User: The target is a bacterial integron gene cassette protein: MSGLGECPGEPLVGDDVSGYPPVIRSFNVDVGYLDDSTTVREGLCGVFGPTAVCDEGSFLAVTIPEDYKNQTLILHWIGVLKEMGCDVRTFS

The starting minibinder is: MIERLKRQLARKWYELRRLRRQGKKNSPEGIRAAAEALITLRRLKREVAKAGGRGYTAEDQFVIVYVKVTARQANRAKPRLFRRLLREAAAQ

The two are predicted to dock like this:
Amino acid sequence: MSGLGECPGEPLVGDDVSGYPPVIRSFNVDVGYLDDSTTVREGLCGVFGPTAVCDEGSFLAVTIPEDYKNQTLILHWIGVLKEMGCDVRTFS
Amino acid sequence: MIERLKRQLARKWYELRRLRRQGKKNSPEGIRAAAEALITLRRLKREVAKAGGRGYTAEDQFVIVYVKVTARQANRAKPRLFRRLLREAAAQ
């Protein structure tokens, strides 16, 4: 746990605490069994911009642009990727 | 024409997601929906290409990725049924 493990900045009492980390700044996409990383990369580039996506060989690394503030939409697209069978790891 | 095809594709996208949640992705209904979605996507791509290739929003990109991936999964799961239903959808 990056910042949360080092700080006592836990969510307020009574909040739904299932939503850590609080802000997604990047995520890695393993397209795995789909065997079509080009299709997924093109989609991610279309959503976040071509400079946000780096092909690391075994996974695609997506860095959320600083001006892209809609965390709900980011979570939506991560959910879509998981529905298709991608393995997604998020980082704050 | 492009906007009508985008609306049709969005309806197919929601149908594909519903069938996946119901565990019916590889049922005959699911395979048909994937074939129909792919045909709709092909028609949309043809019309966008005629317009100079500038008809896709960022949100469109993920619908496209989802449809392409789902169609490939359908073809892998039931290739004879998928190809037959694809031909039927193309004839409509």

How does it sit?

Expert: All structures and binding effects here are computed, not measured. The binder's helix 3 lies across two target helices. Its Phe62, Val65, Tyr66 and Val69 cover a hydrophobic patch including target Val40, Trp77, Val80 and Met84. At the edges, binder Arg72 pairs with target Asp36, while Arg17 and Arg20 reach from helix 1 to target Glu83.

User: Should I expect Arg17→Leu to boost binding?

Expert: No, a decline is predicted. Leucine cannot replace arginine's salt bridge to target Glu83, which may explain why the mutant has no reliable pose.

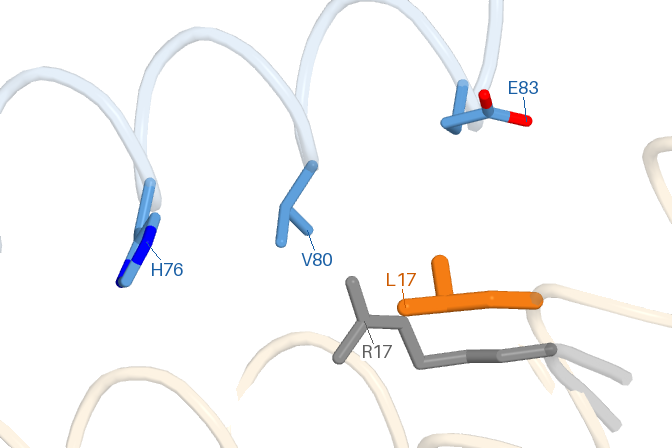
Arg17→Leu by target His76, Val80 and Glu83, with the old side chain gray, the new orange and the target blue. Throughout, dashed lines are the polar contacts of just the one model drawn; the text counts only contacts that most of the models share.

User: Does the Trp13→Phe + Gln61→Gly + Gln73→Arg mutant hold on as well as before?

Expert: No, it is predicted to hold less well, and its placement is uncertain. Originally, Trp13 grazes target His76 and Val80, Gln61 rests on target Gly46, and Gln73 hydrogen-bonds to the target's Met84 backbone. Glycine may destabilize helix 3, but no substitution can be singled out.

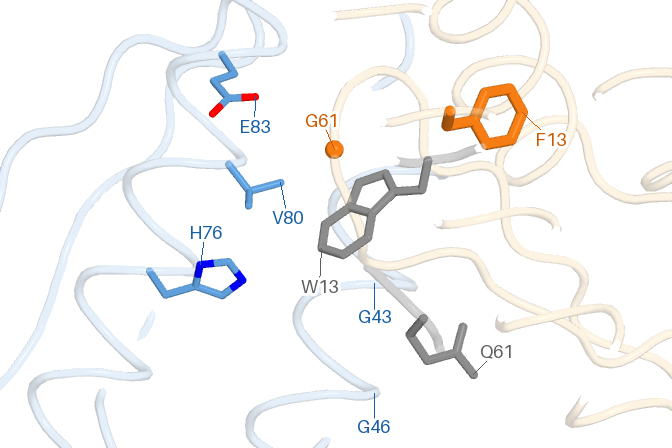
Gln61→Gly and Trp13→Phe, overlaid on the earlier pose, near target Gly46 and Val80.

User: Does the binder bind better with Phe62→Leu?

Expert: Yes, far better in the prediction. Phenylalanine contacts target Leu44, Val47, Trp77 and Leu81, whereas leucine sits against His76, Trp77 and Val80. Although binder Val65 and Tyr66 give up some packing, the smaller, branched side chain apparently fits better. This becomes the parent sequence.

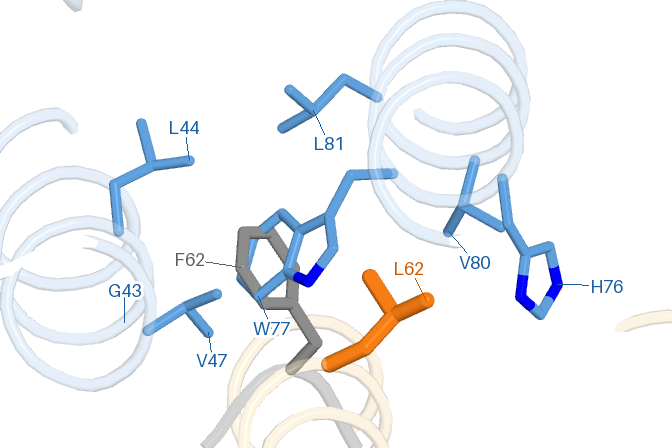
Phe62→Leu among target Val47, His76, Trp77 and Val80.

User: What does Arg20→Tyr + Lys68→Tyr + Gln73→Leu do to affinity?

Expert: Predicted affinity holds steady. Position 20 loosens against target Glu83, position 68 stays on target Thr39, and position 73 trades glancing contacts for packing on target Tyr33. Gains and losses may cancel, and the parent sequence stays.

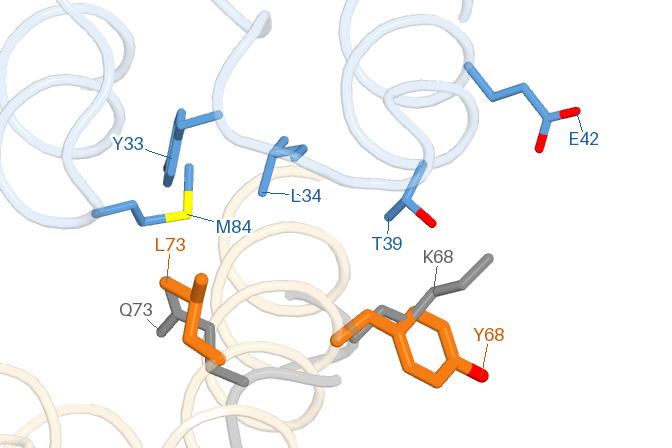
Gln73→Leu and Lys68→Tyr near target Tyr33 and Thr39.

User: Should I expect Gln61→Tyr to boost binding?

Expert: No, expect essentially no change. Glutamine already touches target Val47, and the ring adds Gly46 without evident benefit. It is not adopted here.

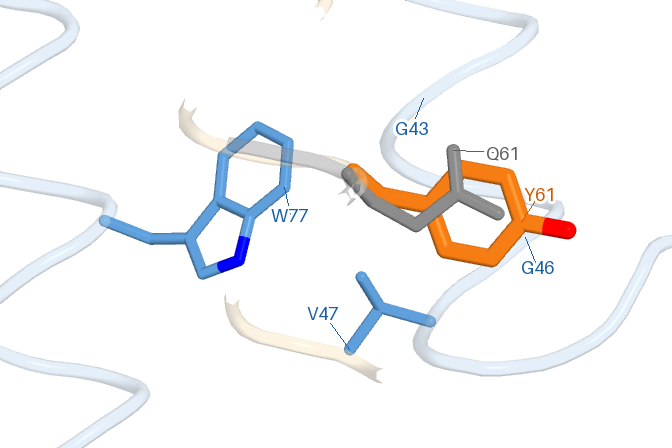
Gln61→Tyr beside target Gly46 and Val47.

User: Does the Trp13→Phe + Gln61→Tyr + Asn75→Arg mutant hold on as well?

Expert: Yes, and the prediction is even better. Phe13 settles onto target Val80, which tryptophan only brushes. Tyr61 again covers target Gly46 and Val47, and position 75 has no lasting contact either way. Since Tyr61 alone is neutral, the gain presumably involves the other substitutions or their combination. All three enter the parent sequence.

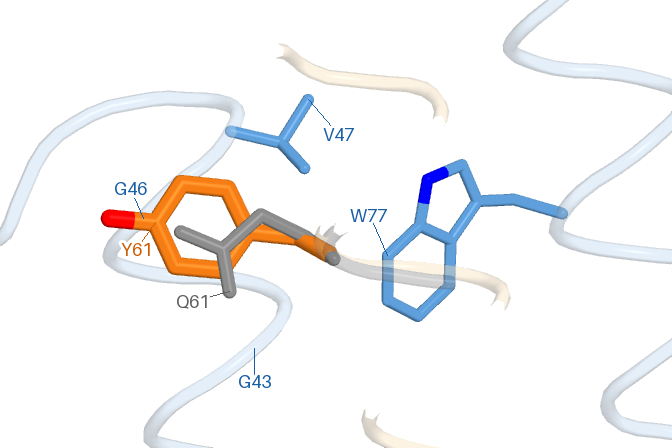
Gln61→Tyr near target Gly43, Gly46 and Val47.

User: Does it bind better with Arg72→Lys?

Expert: No, predicted binding is about the same. Lysine loses the salt bridge to target Asp36 but stays against it, and keeping a positive charge there may suffice. Arginine stays.

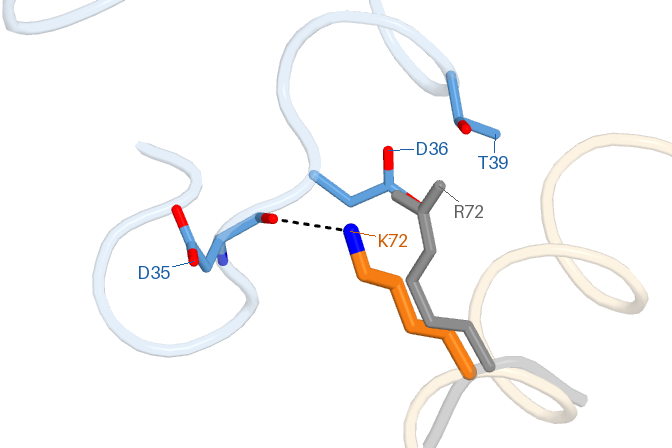
Arg72→Lys beside target Asp35, Asp36 and Thr39.

User: What does Arg21→Lys + Arg72→Leu + Arg76→Met do to affinity?

Expert: It lowers predicted affinity sharply. Position 21 still just grazes target Glu83. Leu72 lies against target Asp35 and Asp36 without a salt bridge, and Met76 loses arginine's hydrogen bonds to the target backbone at Leu34 and Asp35. Removing two positive charges beside an acidic patch is a plausible cause, though neither loss is isolated.

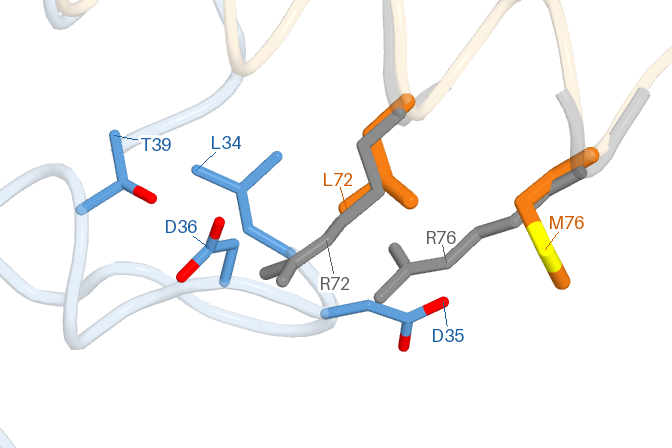
Arg72→Leu and Arg76→Met near target Leu34, Asp35 and Asp36.

User: Should I expect Leu62→Phe to boost binding?

Expert: No, expect a large decline. The ring keeps target His76 and Trp77 but exchanges Val80 for Leu73, and binder Arg17 loses its packing on target Glu83. New backbone hydrogen bonds elsewhere apparently cannot compensate, again suggesting that leucine fits better.

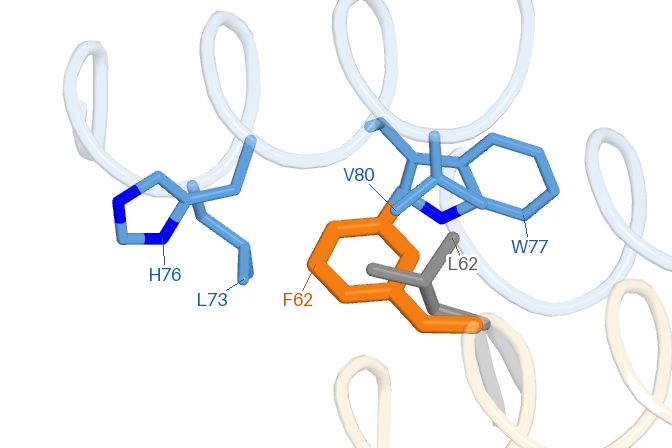
Leu62→Phe among target Leu73, His76, Trp77 and Val80.

User: Does the Tyr14→Trp + Arg20→Lys + Val65→Tyr mutant hold on as well?

Expert: No, its predicted hold is much weaker, with no dependable pose. In the parent sequence, Tyr14 skims target His76, Arg20 leans on target Glu83, and Val65 nestles against target Val40 and Trp77. Tyrosine may crowd that central spot, but the other substitutions could contribute.

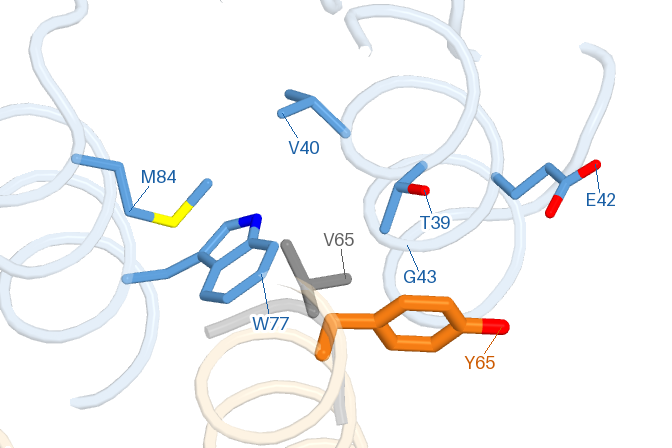
Val65→Tyr near target Val40, Gly43 and Trp77.

User: Does it bind better with Gln73→Arg?

Expert: Yes, better binding is predicted. Glutamine only brushes target Leu34 and Met84, whereas arginine forms a salt bridge with Asp36 and hydrogen-bonds to the Met84 backbone. Its length and charge seem suited to linking the two target helices. Binder Arg20 also gains a hydrogen bond to the target's Glu83 backbone, while contacts with target Leu34 recede. Arg73 joins the parent sequence, so its earlier appearance alongside Gly61 masked a useful option.

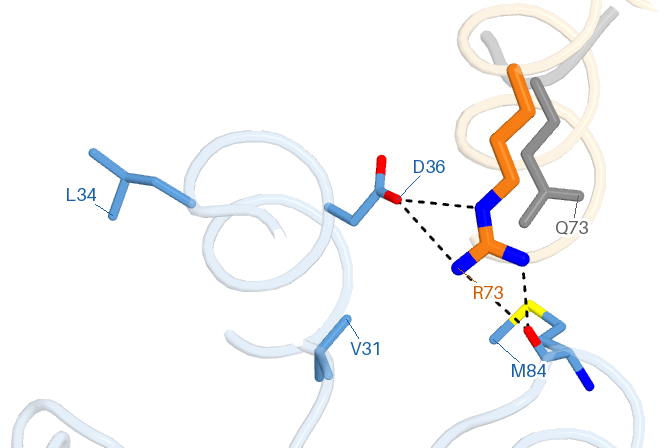
Gln73→Arg near target Leu34, Asp36 and Met84.

User: What does Glu59→Lys + Leu62→Tyr + Tyr66→Asp do to affinity?

Expert: Predicted affinity falls steeply, and no clear pose emerges. Glu59 normally hydrogen-bonds to target His76, while Leu62 and Tyr66 together cover target Trp77, Val80 and Met84. A ring at 62 and a charge on that greasy surface are both suspects.

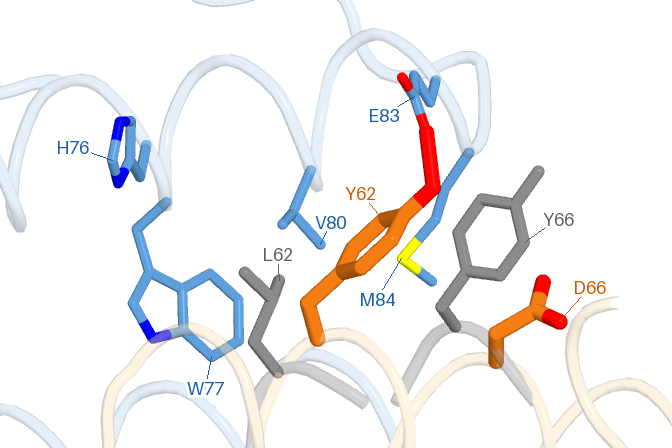
Leu62→Tyr and Tyr66→Asp facing target Trp77, Val80 and Met84.

User: Should I expect Arg73→Tyr to boost binding?

Expert: No, a large drop is predicted. Tyrosine rests on target Leu34, giving up the Asp36 salt bridge and the Met84 backbone hydrogen bond. A bulky neutral ring seems a poor replacement for those polar links.

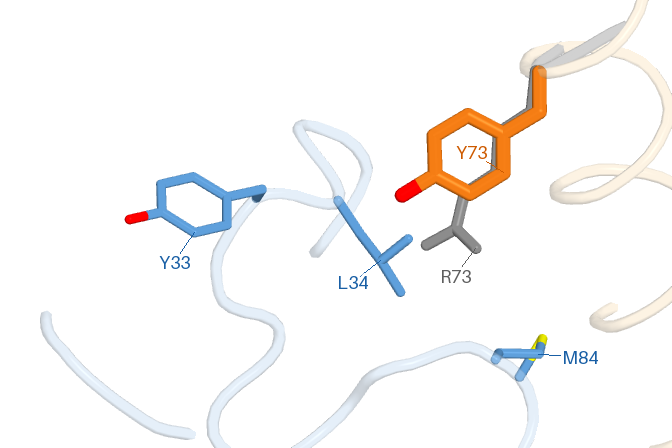
Arg73→Tyr near target Tyr33, Leu34 and Met84, with the old binder overlaid on the new pose.

User: Does the Tyr66→Ile mutant hold on as well?

Expert: No, it is predicted to hold far less well. Both side chains touch target Val80 and Met84, so the contacts leave this unexplained. Perhaps the broad ring covers them more fully.

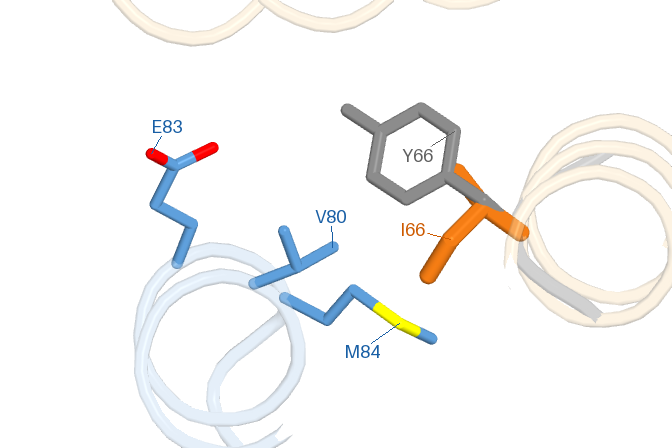
Tyr66→Ile beside target Val80, Glu83 and Met84.

User: Does it bind better with Arg20→Tyr + Leu62→His + Val69→Glu?

Expert: No, the prediction is far worse, without a trustworthy pose. The substitutions replace Arg20's grip on target Glu83, Leu62's hydrophobic fit, and Val69's packing on target Asp36, Thr39 and Met84. Histidine may be too polar and glutamate may repel Asp36, but their effects cannot be separated.

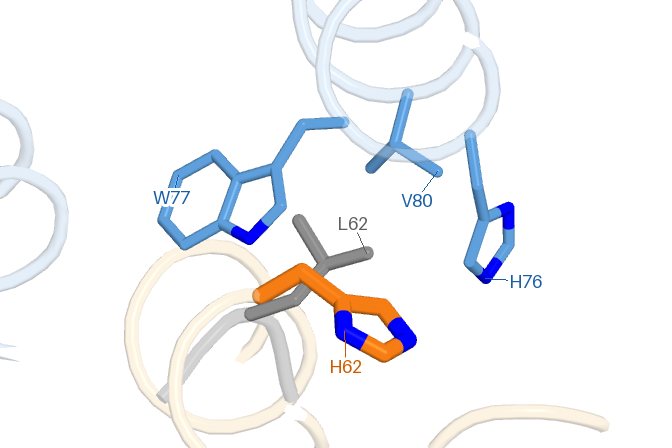
Leu62→His, overlaid on the earlier pose, near target His76, Trp77 and Val80.

User: What does Ala58→Ile do to affinity?

Expert: It greatly lowers computed affinity. Isoleucine keeps alanine's contacts with target Val47 and Leu73 and adds a backbone hydrogen bond to target Trp77, while binder Arg76 gains a salt bridge to target Asp36. These contacts do not explain the decline, though crowding or isoleucine's weaker helix preference might.

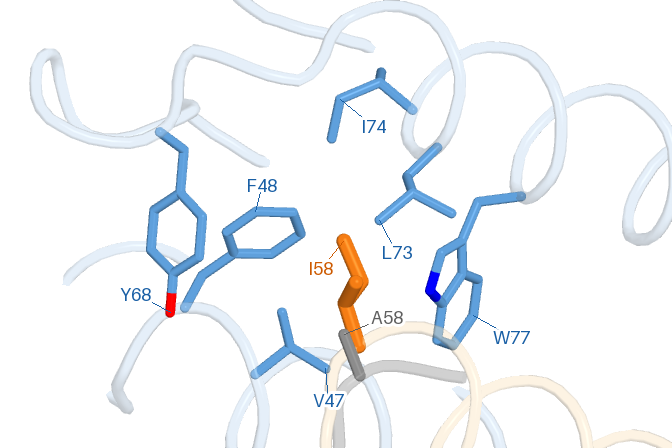
Ala58→Ile near target Val47, Leu73 and Trp77.

User: Which design is best overall?

Expert: The one carrying Trp13→Phe + Gln61→Tyr + Phe62→Leu + Gln73→Arg + Asn75→Arg. It has a confidently modelled interface and far better predicted binding than the start: MIERLKRQLARKFYELRRLRRQGKKNSPEGIRAAAEALITLRRLKREVAKAGGRGYTAEDYLVIVYVKVTARRARRAKPRLFRRLLREAAAQ

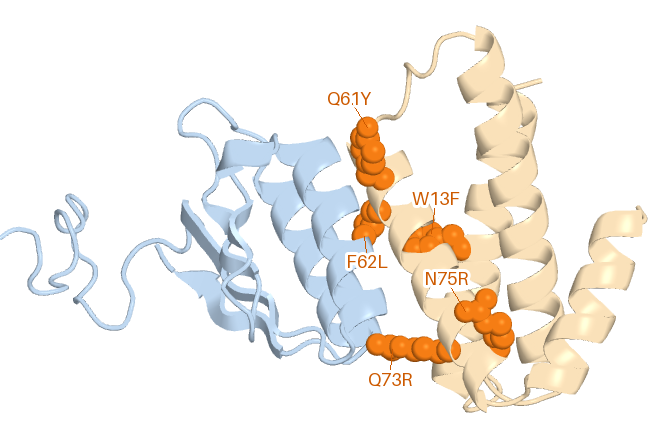
The final complex, with the target pale blue, the binder pale orange and the changed side chains as orange spheres.

User: What does this target want from a binder?

Expert: The predictions favor a closely fitted hydrophobic center on helix 3: leucine at 62 against target His76, Trp77 and Val80, tyrosine at 66 over target Val80 and Met84, and little bulk at 58. Valines at 65 and 69 complete it, though they are only varied in combinations.

Around that center, they favor positive charge: Arg17 toward target Glu83, and Arg73 with arginine or lysine at 72 toward target Asp36. Position 61 accepts glutamine or tyrosine.

They disfavor leucine at 17, phenylalanine at 62, isoleucine at 58 or 66, and tyrosine at 73. Less certainly, they argue against acidic residues in the center and against stripping the positive charges from both 72 and 76.